The target was large ribosomal subunit protein eL27 from Pyrobotrys stellatus.

Target sequence: MVKFLKSGKVVVVLSGRFAGKKAVIVRNFDDGTSSRPYGHALVVGLQKEPRKVTKRQSQKKQAKKSTLKTFIKTVNYNHLMPTRYTLDVDFKGVAAEAQENPTKKVEARKECKKLLEEKFKTGKNRWFFTKLRF

Starting nanobody, numbered sequentially rather than by an antibody scheme: EVQLVESGGGVVQPGGSLRLSCAASGFTISDVPTYWYRQAAGIERELIASIGRYGDTDYVDSVKGRFTISRDNSENTMYLQMNSLRAEDTGLYYCAKLDYERLLRALDSGGSAAVWGQGTLVTVSS

Predicted structure:
Amino acid sequence: MVKFLKSGKVVVVLSGRFAGKKAVIVRNFDDGTSSRPYGHALVVGLQKEPRKVTKRQSQKKQAKKSTLKTFIKTVNYNHLMPTRYTLDVDFKGVAAEAQENPTKKVEARKECKKLLEEKFKTGKNRWFFTKLRF
Amino acid sequence: EVQLVESGGGVVQPGGSLRLSCAASGFTISDVPTYWYRQAAGIERELIASIGRYGDTDYVDSVKGRFTISRDNSENTMYLQMNSLRAEDTGLYYCAKLDYERLLRALDSGGSAAVWGQGTLVTVSS
Repeated sequence: MVKFLKSGKVVVVLSGRFAGKKAVIVRNFDDGTSSRPYGHALVVGLQKEPRKVTKRQSQKKQAKKSTLKTFIKTVNYNHLMPTRYTLDVDFKGVAAEAQENPTKKVEARKECKKLLEEKFKTGKNRWFFTKLRF
Repeated sequence: EVQLVESGGGVVQPGGSLRLSCAASGFTISDVPTYWYRQAAGIERELIASIGRYGDTDYVDSVKGRFTISRDNSENTMYLQMNSLRAEDTGLYYCAKLDYERLLRALDSGGSAAVWGQGTLVTVSS
């Protein structure tokens, strides 16, 4: 399992309030850190998926339905299930240290939201943006 | 056959307590993450608590400090101890387990990623 937990791998979170949510590994720490002496990963995931958008809907409705909500979390490997999928998105500026600073954490979430919304608008990777029914 | 059966629901006054049980069969309760969800009338099911393979627990903010999830591996049963109950805790309470084969199918073609119990009703009223 550890060999499948690399940057860009799509995982499903198995525990906590985001259980059942899809996320992508941004950075993995196979040997842990001093504060977390176990295998873990920084992930960016979808807290709220965008809704289906059609050409018949108004531009205002299309824009509203294209929004999504993200989360950034450090997750123990034991609470991640790898999938066969990868997501090629550069999450530049997302770091574990940003989670300890409220201002940096807010900016990181905004950047992740922007990047994922841009990916959603391409129409690629629809499986990632589809709500996983628990 | 994999099954989850909830019990222990009932009517209780505000401030009271209840203990819910989720008896598992067809799998070992400690081998996979398991969850408690609740559903109030007209609202989607919401996750309220989880317990992982290694006994690690987590809660949503609205129940933190009042609810305790646990399990007894010898009885193959998960529990939810609910204290300081409020009217807004009224609803149908379900347990669920993650199912890897269902998860794979759900990622590819849709469908449910979990196995659910049938629910047990909790009513908090004067």

All structures and binding outcomes described here were computed, not measured.

The first mutant carried P33I in the binder's CDR1, where proline rested against target L14. When binding was examined, the prediction was parity with the running best, at this point the starting design. Isoleucine kept the L14 contact and also reached target H79, but the extra contact apparently added little. Proline stayed.

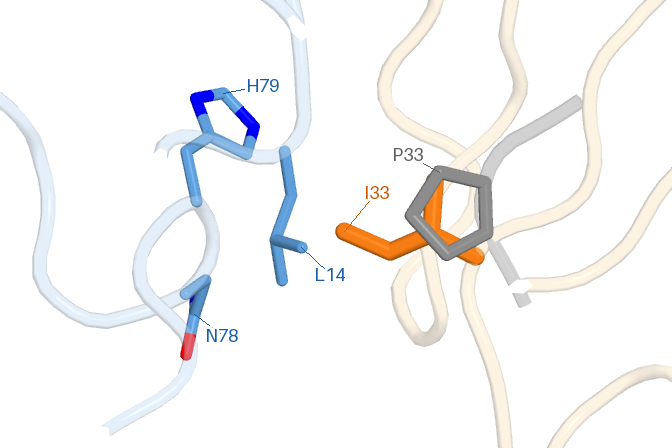
P33I beside target L14, N78 and H79, with the old side chain in gray, the new one in orange and target residues in blue. Here and below, any dashes link polar atoms that lie close in one sampled model; the text goes by what most predictions agree on, which may be fewer bonds.

L103Y+D108W changed CDR3, where L103 lay against target V12, M81 and L132, and D108 formed a salt bridge with target R84 and a hydrogen bond to Y85. With both replacements in place, the binder was predicted to underperform the running best. Neither new side chain could be placed reliably. Added bulk or the missing negative charge may have been responsible, and the pair was dropped.

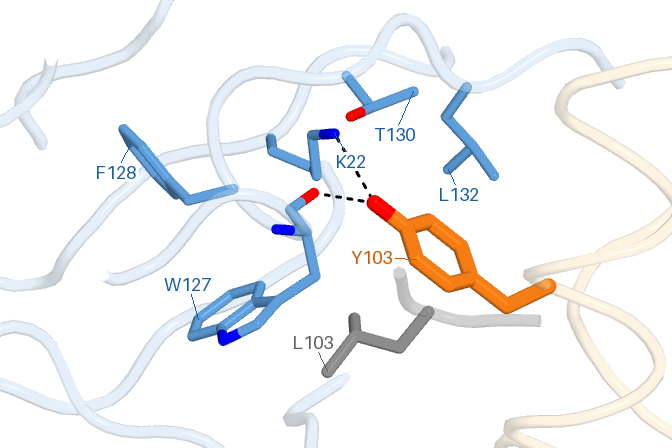
L103Y with target K22, W127, F128, T130 and L132, the old binder laid onto the new pose.

P33A+D56Y replaced the proline on target L14 and a CDR2 aspartate that touched and hydrogen-bonded to target H79. The short version: likely worse binding. The modelled arrangement was too uncertain to supply an explanation or to separate the two replacements, and neither was kept.

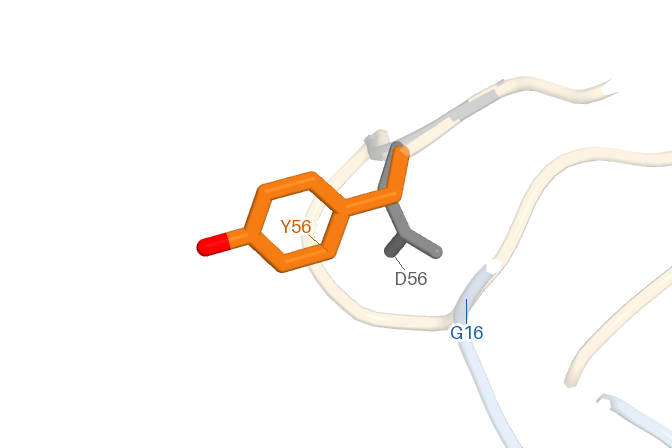
D56Y near target G16, with the old binder superimposed on the new pose.

A114L enlarged a CDR3 alanine that touched F134, the target's last residue. Following this replacement, the binder was expected to bind far more tightly, and it became the running best. Leucine still contacted F134, and its larger nonpolar surface probably covered the aromatic ring better. Elsewhere, binder S50 met target G16, while binder D58 and D61 formed salt bridges with target K73 and R17, respectively. Binder Y37 left F134, and L103 left target V12 and L132, suggesting that the whole interface had settled differently.

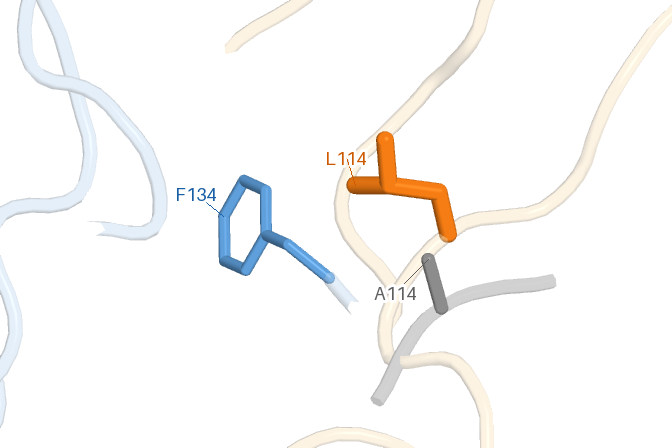
A114L next to target F134.

R53I changed a CDR2 arginine that had no lasting contact with the target. Modeling suggested that the binder gained affinity, so I53 joined L114 in the running best. Isoleucine lay against target H79 and hydrogen-bonded to it through its own backbone. Binder Y54 also reached H79, D56 lost its hydrogen bond there, and the salt bridge from D108 to target R84 reappeared. A compact, uncharged side chain plausibly suited the histidine ring better than a long cation did on this strongly basic target.

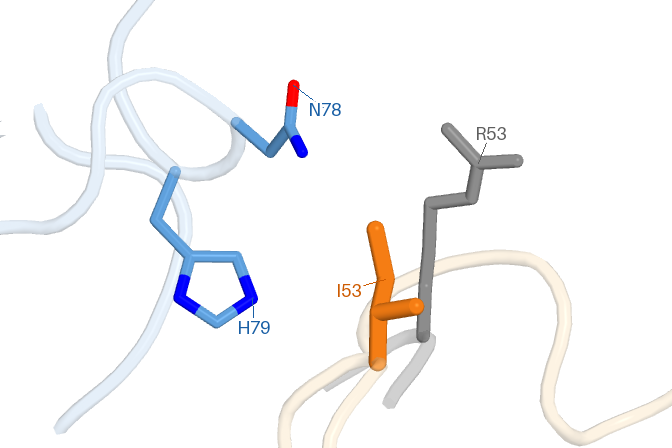
R53I alongside target N78 and H79.

Y35W+S112L altered two hydrogen-bonding residues. Binder Y35 in CDR1 bonded to the backbone of target L14 and touched A19 and F134, while S112 in CDR3 bonded to the F134 backbone. Predicted affinity fell relative to the running best, and the pair was set aside. Tryptophan kept the L14 bond but left F134. Leucine traded its F134 bond for contact with target G20 and L132 and a backbone bond to R133. The salt bridges of binder D58 and D61 disappeared, which may have outweighed the new packing.

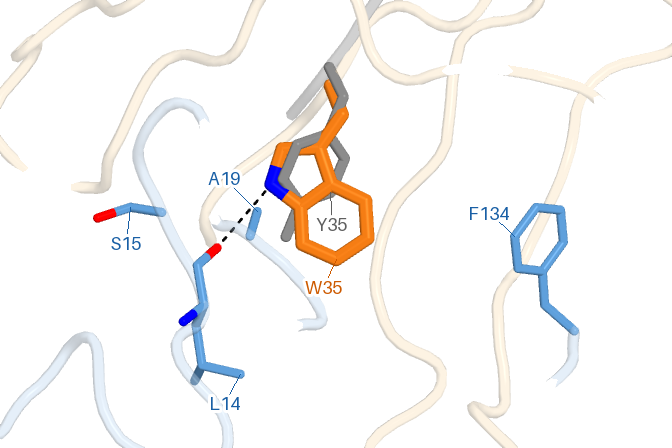
Y35W among target L14, S15, A19 and F134.

Y35W alone replaced the same tyrosine between target L14, A19 and F134, leaving binder S112 intact. The computed result for binding was a large loss relative to the running best, with no trustworthy placement for the tryptophan. This replacement was therefore harmful by itself in the model, perhaps because the wider ring did not fit, and S112L seemed to have softened its effect. Tyrosine was retained.

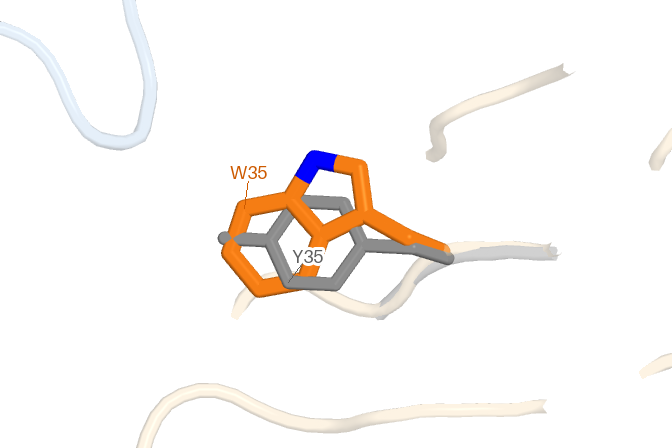
Y35W with the old binder laid onto the new pose and no target residue close enough to draw.

I51S+L107F changed a CDR2 isoleucine that only grazed target S15 and a CDR3 leucine seated against target T83, W127 and L132. With these in place, the modelled binder underperformed the running best, and neither was kept. Phenylalanine left L132 but spread across target V10, V12, K22, T83, Y85 and W127, while serine made no steady contact. Binder E44 lost a salt bridge with target K131, and S50 no longer pressed against G16. Broader contact at one position may have come at a cost elsewhere, or removing I51 may have weakened support for CDR2.

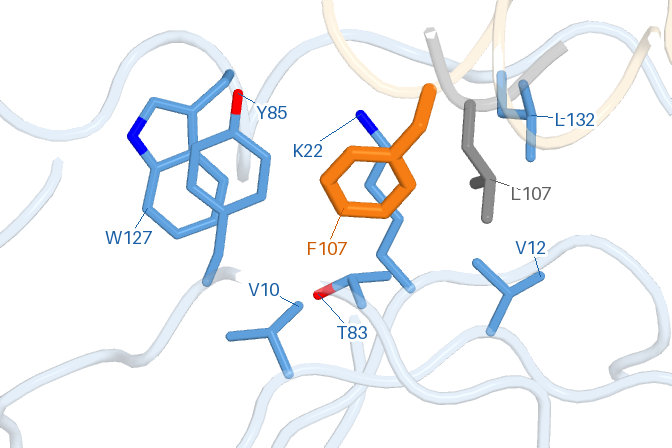
L107F with target V10, V12, K22, T83, Y85, W127 and L132.

L114A returned the binder's leucine on target F134 to the original alanine. In short, the prediction was much worse binding. The alanine could not be positioned with confidence, but the result mirrored that of A114L and supported the idea that F134 needed a substantial nonpolar partner here. Leucine stayed.

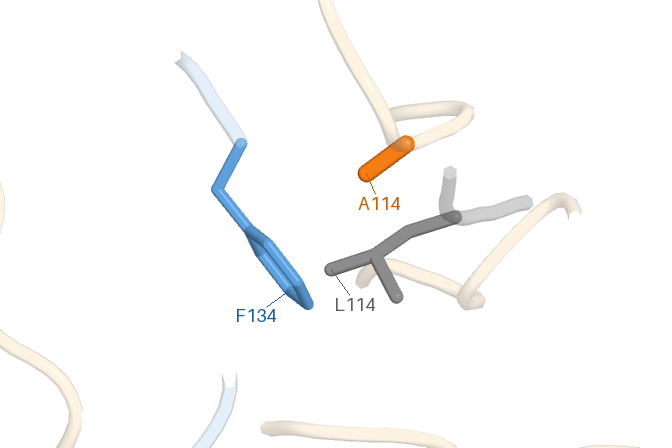
L114A beside target F134.

S50D+I53Q altered CDR2, where S50 hydrogen-bonded to target S15 and the G16 backbone, and I53 lay on target H79. Following these replacements, the binder was expected to bind about as tightly as the running best, which stood unchanged. Aspartate preserved both of serine's hydrogen bonds. Glutamine found no stable partner, but binder D56 took up contact with H79. That exchange, or the added negative charge, may have compensated, so a nonpolar residue at 53 was not indispensable.

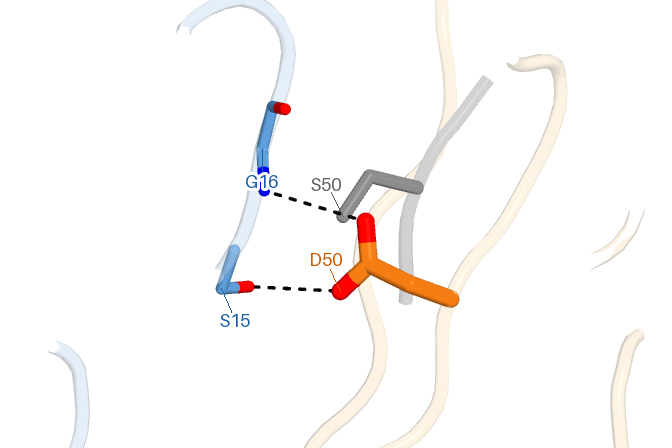
S50D next to target S15 and G16.

D58E+G111Q lengthened a CDR2 aspartate that touched target G16 and R17, bonded to the R17 backbone and paired with K73. It also replaced a CDR3 glycine that just brushed target R133. Predicted affinity fell sharply, and the mutant was discarded. Glutamate bonded instead to target S15, H79 and the G16 backbone, giving up K73, while glutamine remained peripheral. The longer acid may have shifted the binder's seating, although an effect of G111Q could not be excluded.

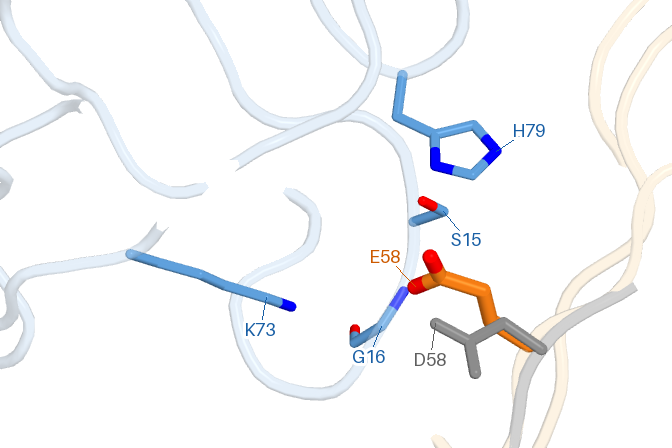
D58E with target S15, G16, K73 and H79, the old binder overlaid on the new pose.

I51T put a smaller, polar side chain where the binder's isoleucine skimmed target S15. The binding prediction came out level with the running best, so I51 stayed. Threonine was just as marginal to the interface, which probably explained the tolerance. Elsewhere, binder L103 reached target F134, and D61 lost its salt bridge with target R17.

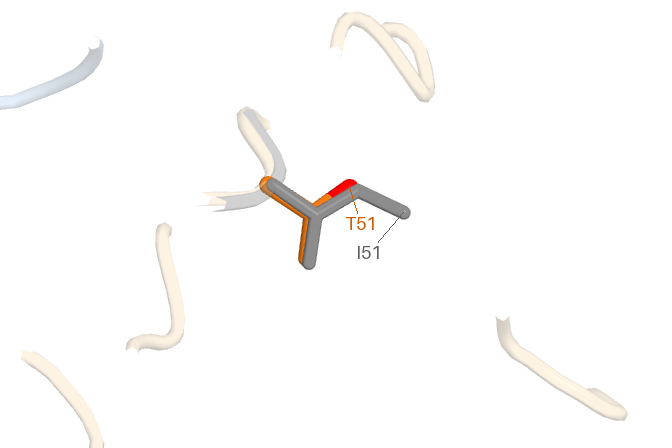
I51T, with no target residue near enough to be shown.

I53L+Y54T changed neighbours in CDR2. I53 contacted target H79, while Y54 lay across target N76, N78 and H79 and hydrogen-bonded to N78. With both in place, the binder slightly outperformed the running best in the prediction, and both were carried forward. Leucine touched N78 as well as H79 and kept the backbone hydrogen bond, whereas threonine scarcely reached N76. The tyrosine's contacts thus appeared dispensable, though this mutant could not show which replacement helped.

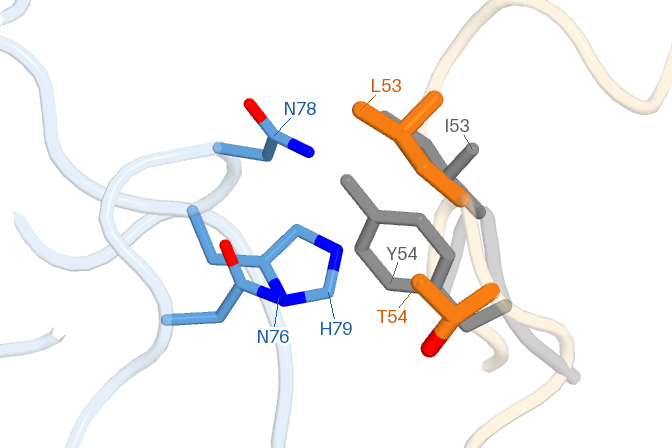
I53L+Y54T beside target N76, N78 and H79.

P33G+D58E replaced the binder's proline on target L14 and its aspartate at target G16, R17 and K73. Following this pair, the binder was expected to bind far less tightly, and neither was adopted. Glycine lost L14, and binder L53 came away from target H79. Glutamate kept the K73 salt bridge this time but again lost R17. A broken K73 bridge therefore could not explain both D58E mutants. The lost R17 contact might have, and here glycine could also have loosened CDR1.

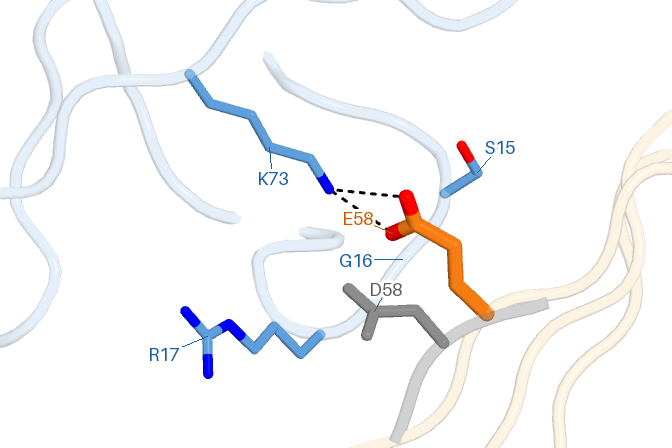
D58E among target S15, G16, R17 and K73.

P33M+Y35K changed two CDR1 residues that met target L14, the tyrosine also touching A19 and F134. Modeling suggested that the binder lost much of its affinity, and the running best stood. No dependable contacts emerged for either residue. Lysine was plausibly a poor substitute for an aromatic ring among nonpolar neighbours, but methionine's share was unknown.

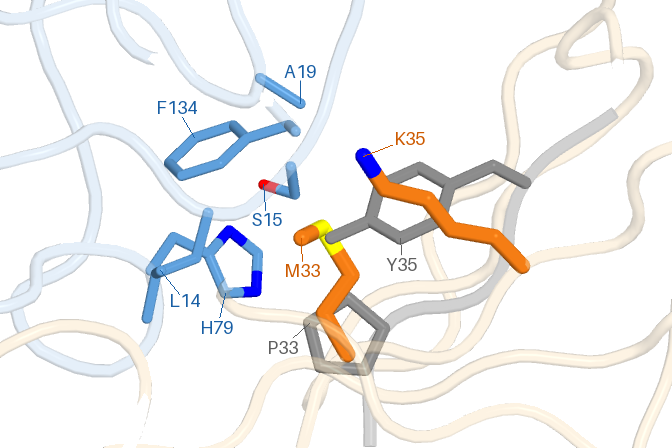
P33M+Y35K with target L14, S15, A19, H79 and F134.

L53I changed the binder's leucine on target N78 and H79 while keeping T54. Computed affinity stayed level, and leucine was retained. Isoleucine held the packing and backbone bond at H79 but missed N78. The two isomers seemed interchangeable, hinting that the earlier slight gain owed more to Y54T, though such small differences left room for doubt.

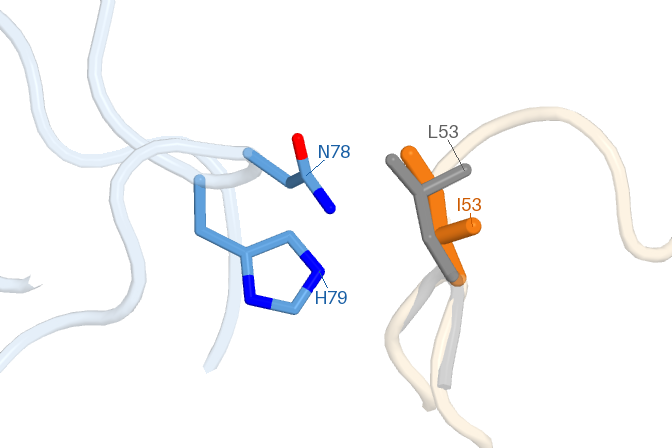
L53I alongside target N78 and H79.

A106M extended a CDR3 alanine that made only glancing contact with target L132. The predicted result for binding was parity with the running best, so alanine stayed. Methionine reached target L132 and F134, but binder L107 lost L132. One nonpolar contact may simply have substituted for another.

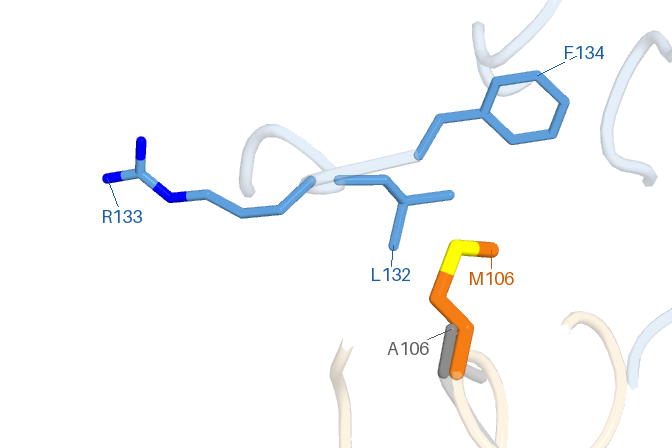
A106M near target L132, R133 and F134.

The best design overall carried R53L+Y54T+A114L relative to the start. Its interface was modelled with confidence, and it was predicted to bind far better than the starting nanobody.

Final sequence: EVQLVESGGGVVQPGGSLRLSCAASGFTISDVPTYWYRQAAGIERELIASIGLTGDTDYVDSVKGRFTISRDNSENTMYLQMNSLRAEDTGLYYCAKLDYERLLRALDSGGSALVWGQGTLVTVSS

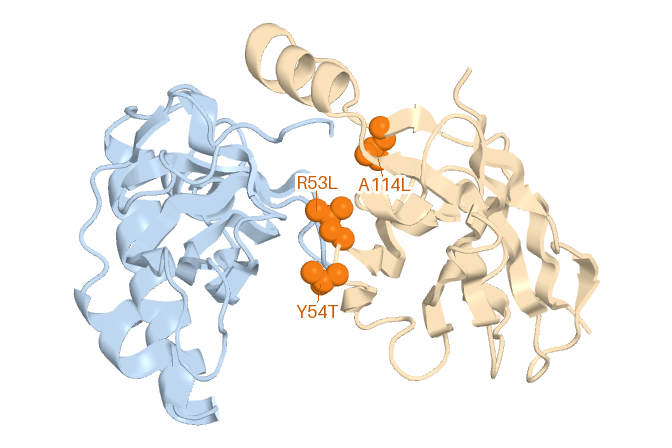
The whole final complex, with the target in pale blue, the binder in pale orange and the side chains that differ from the start as orange spheres.

Above all, the predictions favored leucine over alanine at binder position 114, against target F134, and tyrosine at 35, between target L14, A19 and F134. At 53 they favored leucine or isoleucine over arginine beside target H79, although glutamine was tolerated together with S50D, and a small threonine sufficed at 54. The preferred interface also set binder acids against target bases: E44 with K131, D58 with K73, D61 with R17 and D108 with R84. Binder L98, Y100, L103 and L107 covered the largely nonpolar surface around target L14, M81, W127 and L132, though their separate contributions were not established.

The predictions argued most clearly against alanine at 114 and tryptophan at 35. On the weaker evidence of paired replacements, they also discouraged glutamate at 58, lysine at 35, glycine or alanine at 33, and large aromatics at 56, 103, 107 and 108. Extra contact alone, as with P33I or A106M, brought no predicted gain.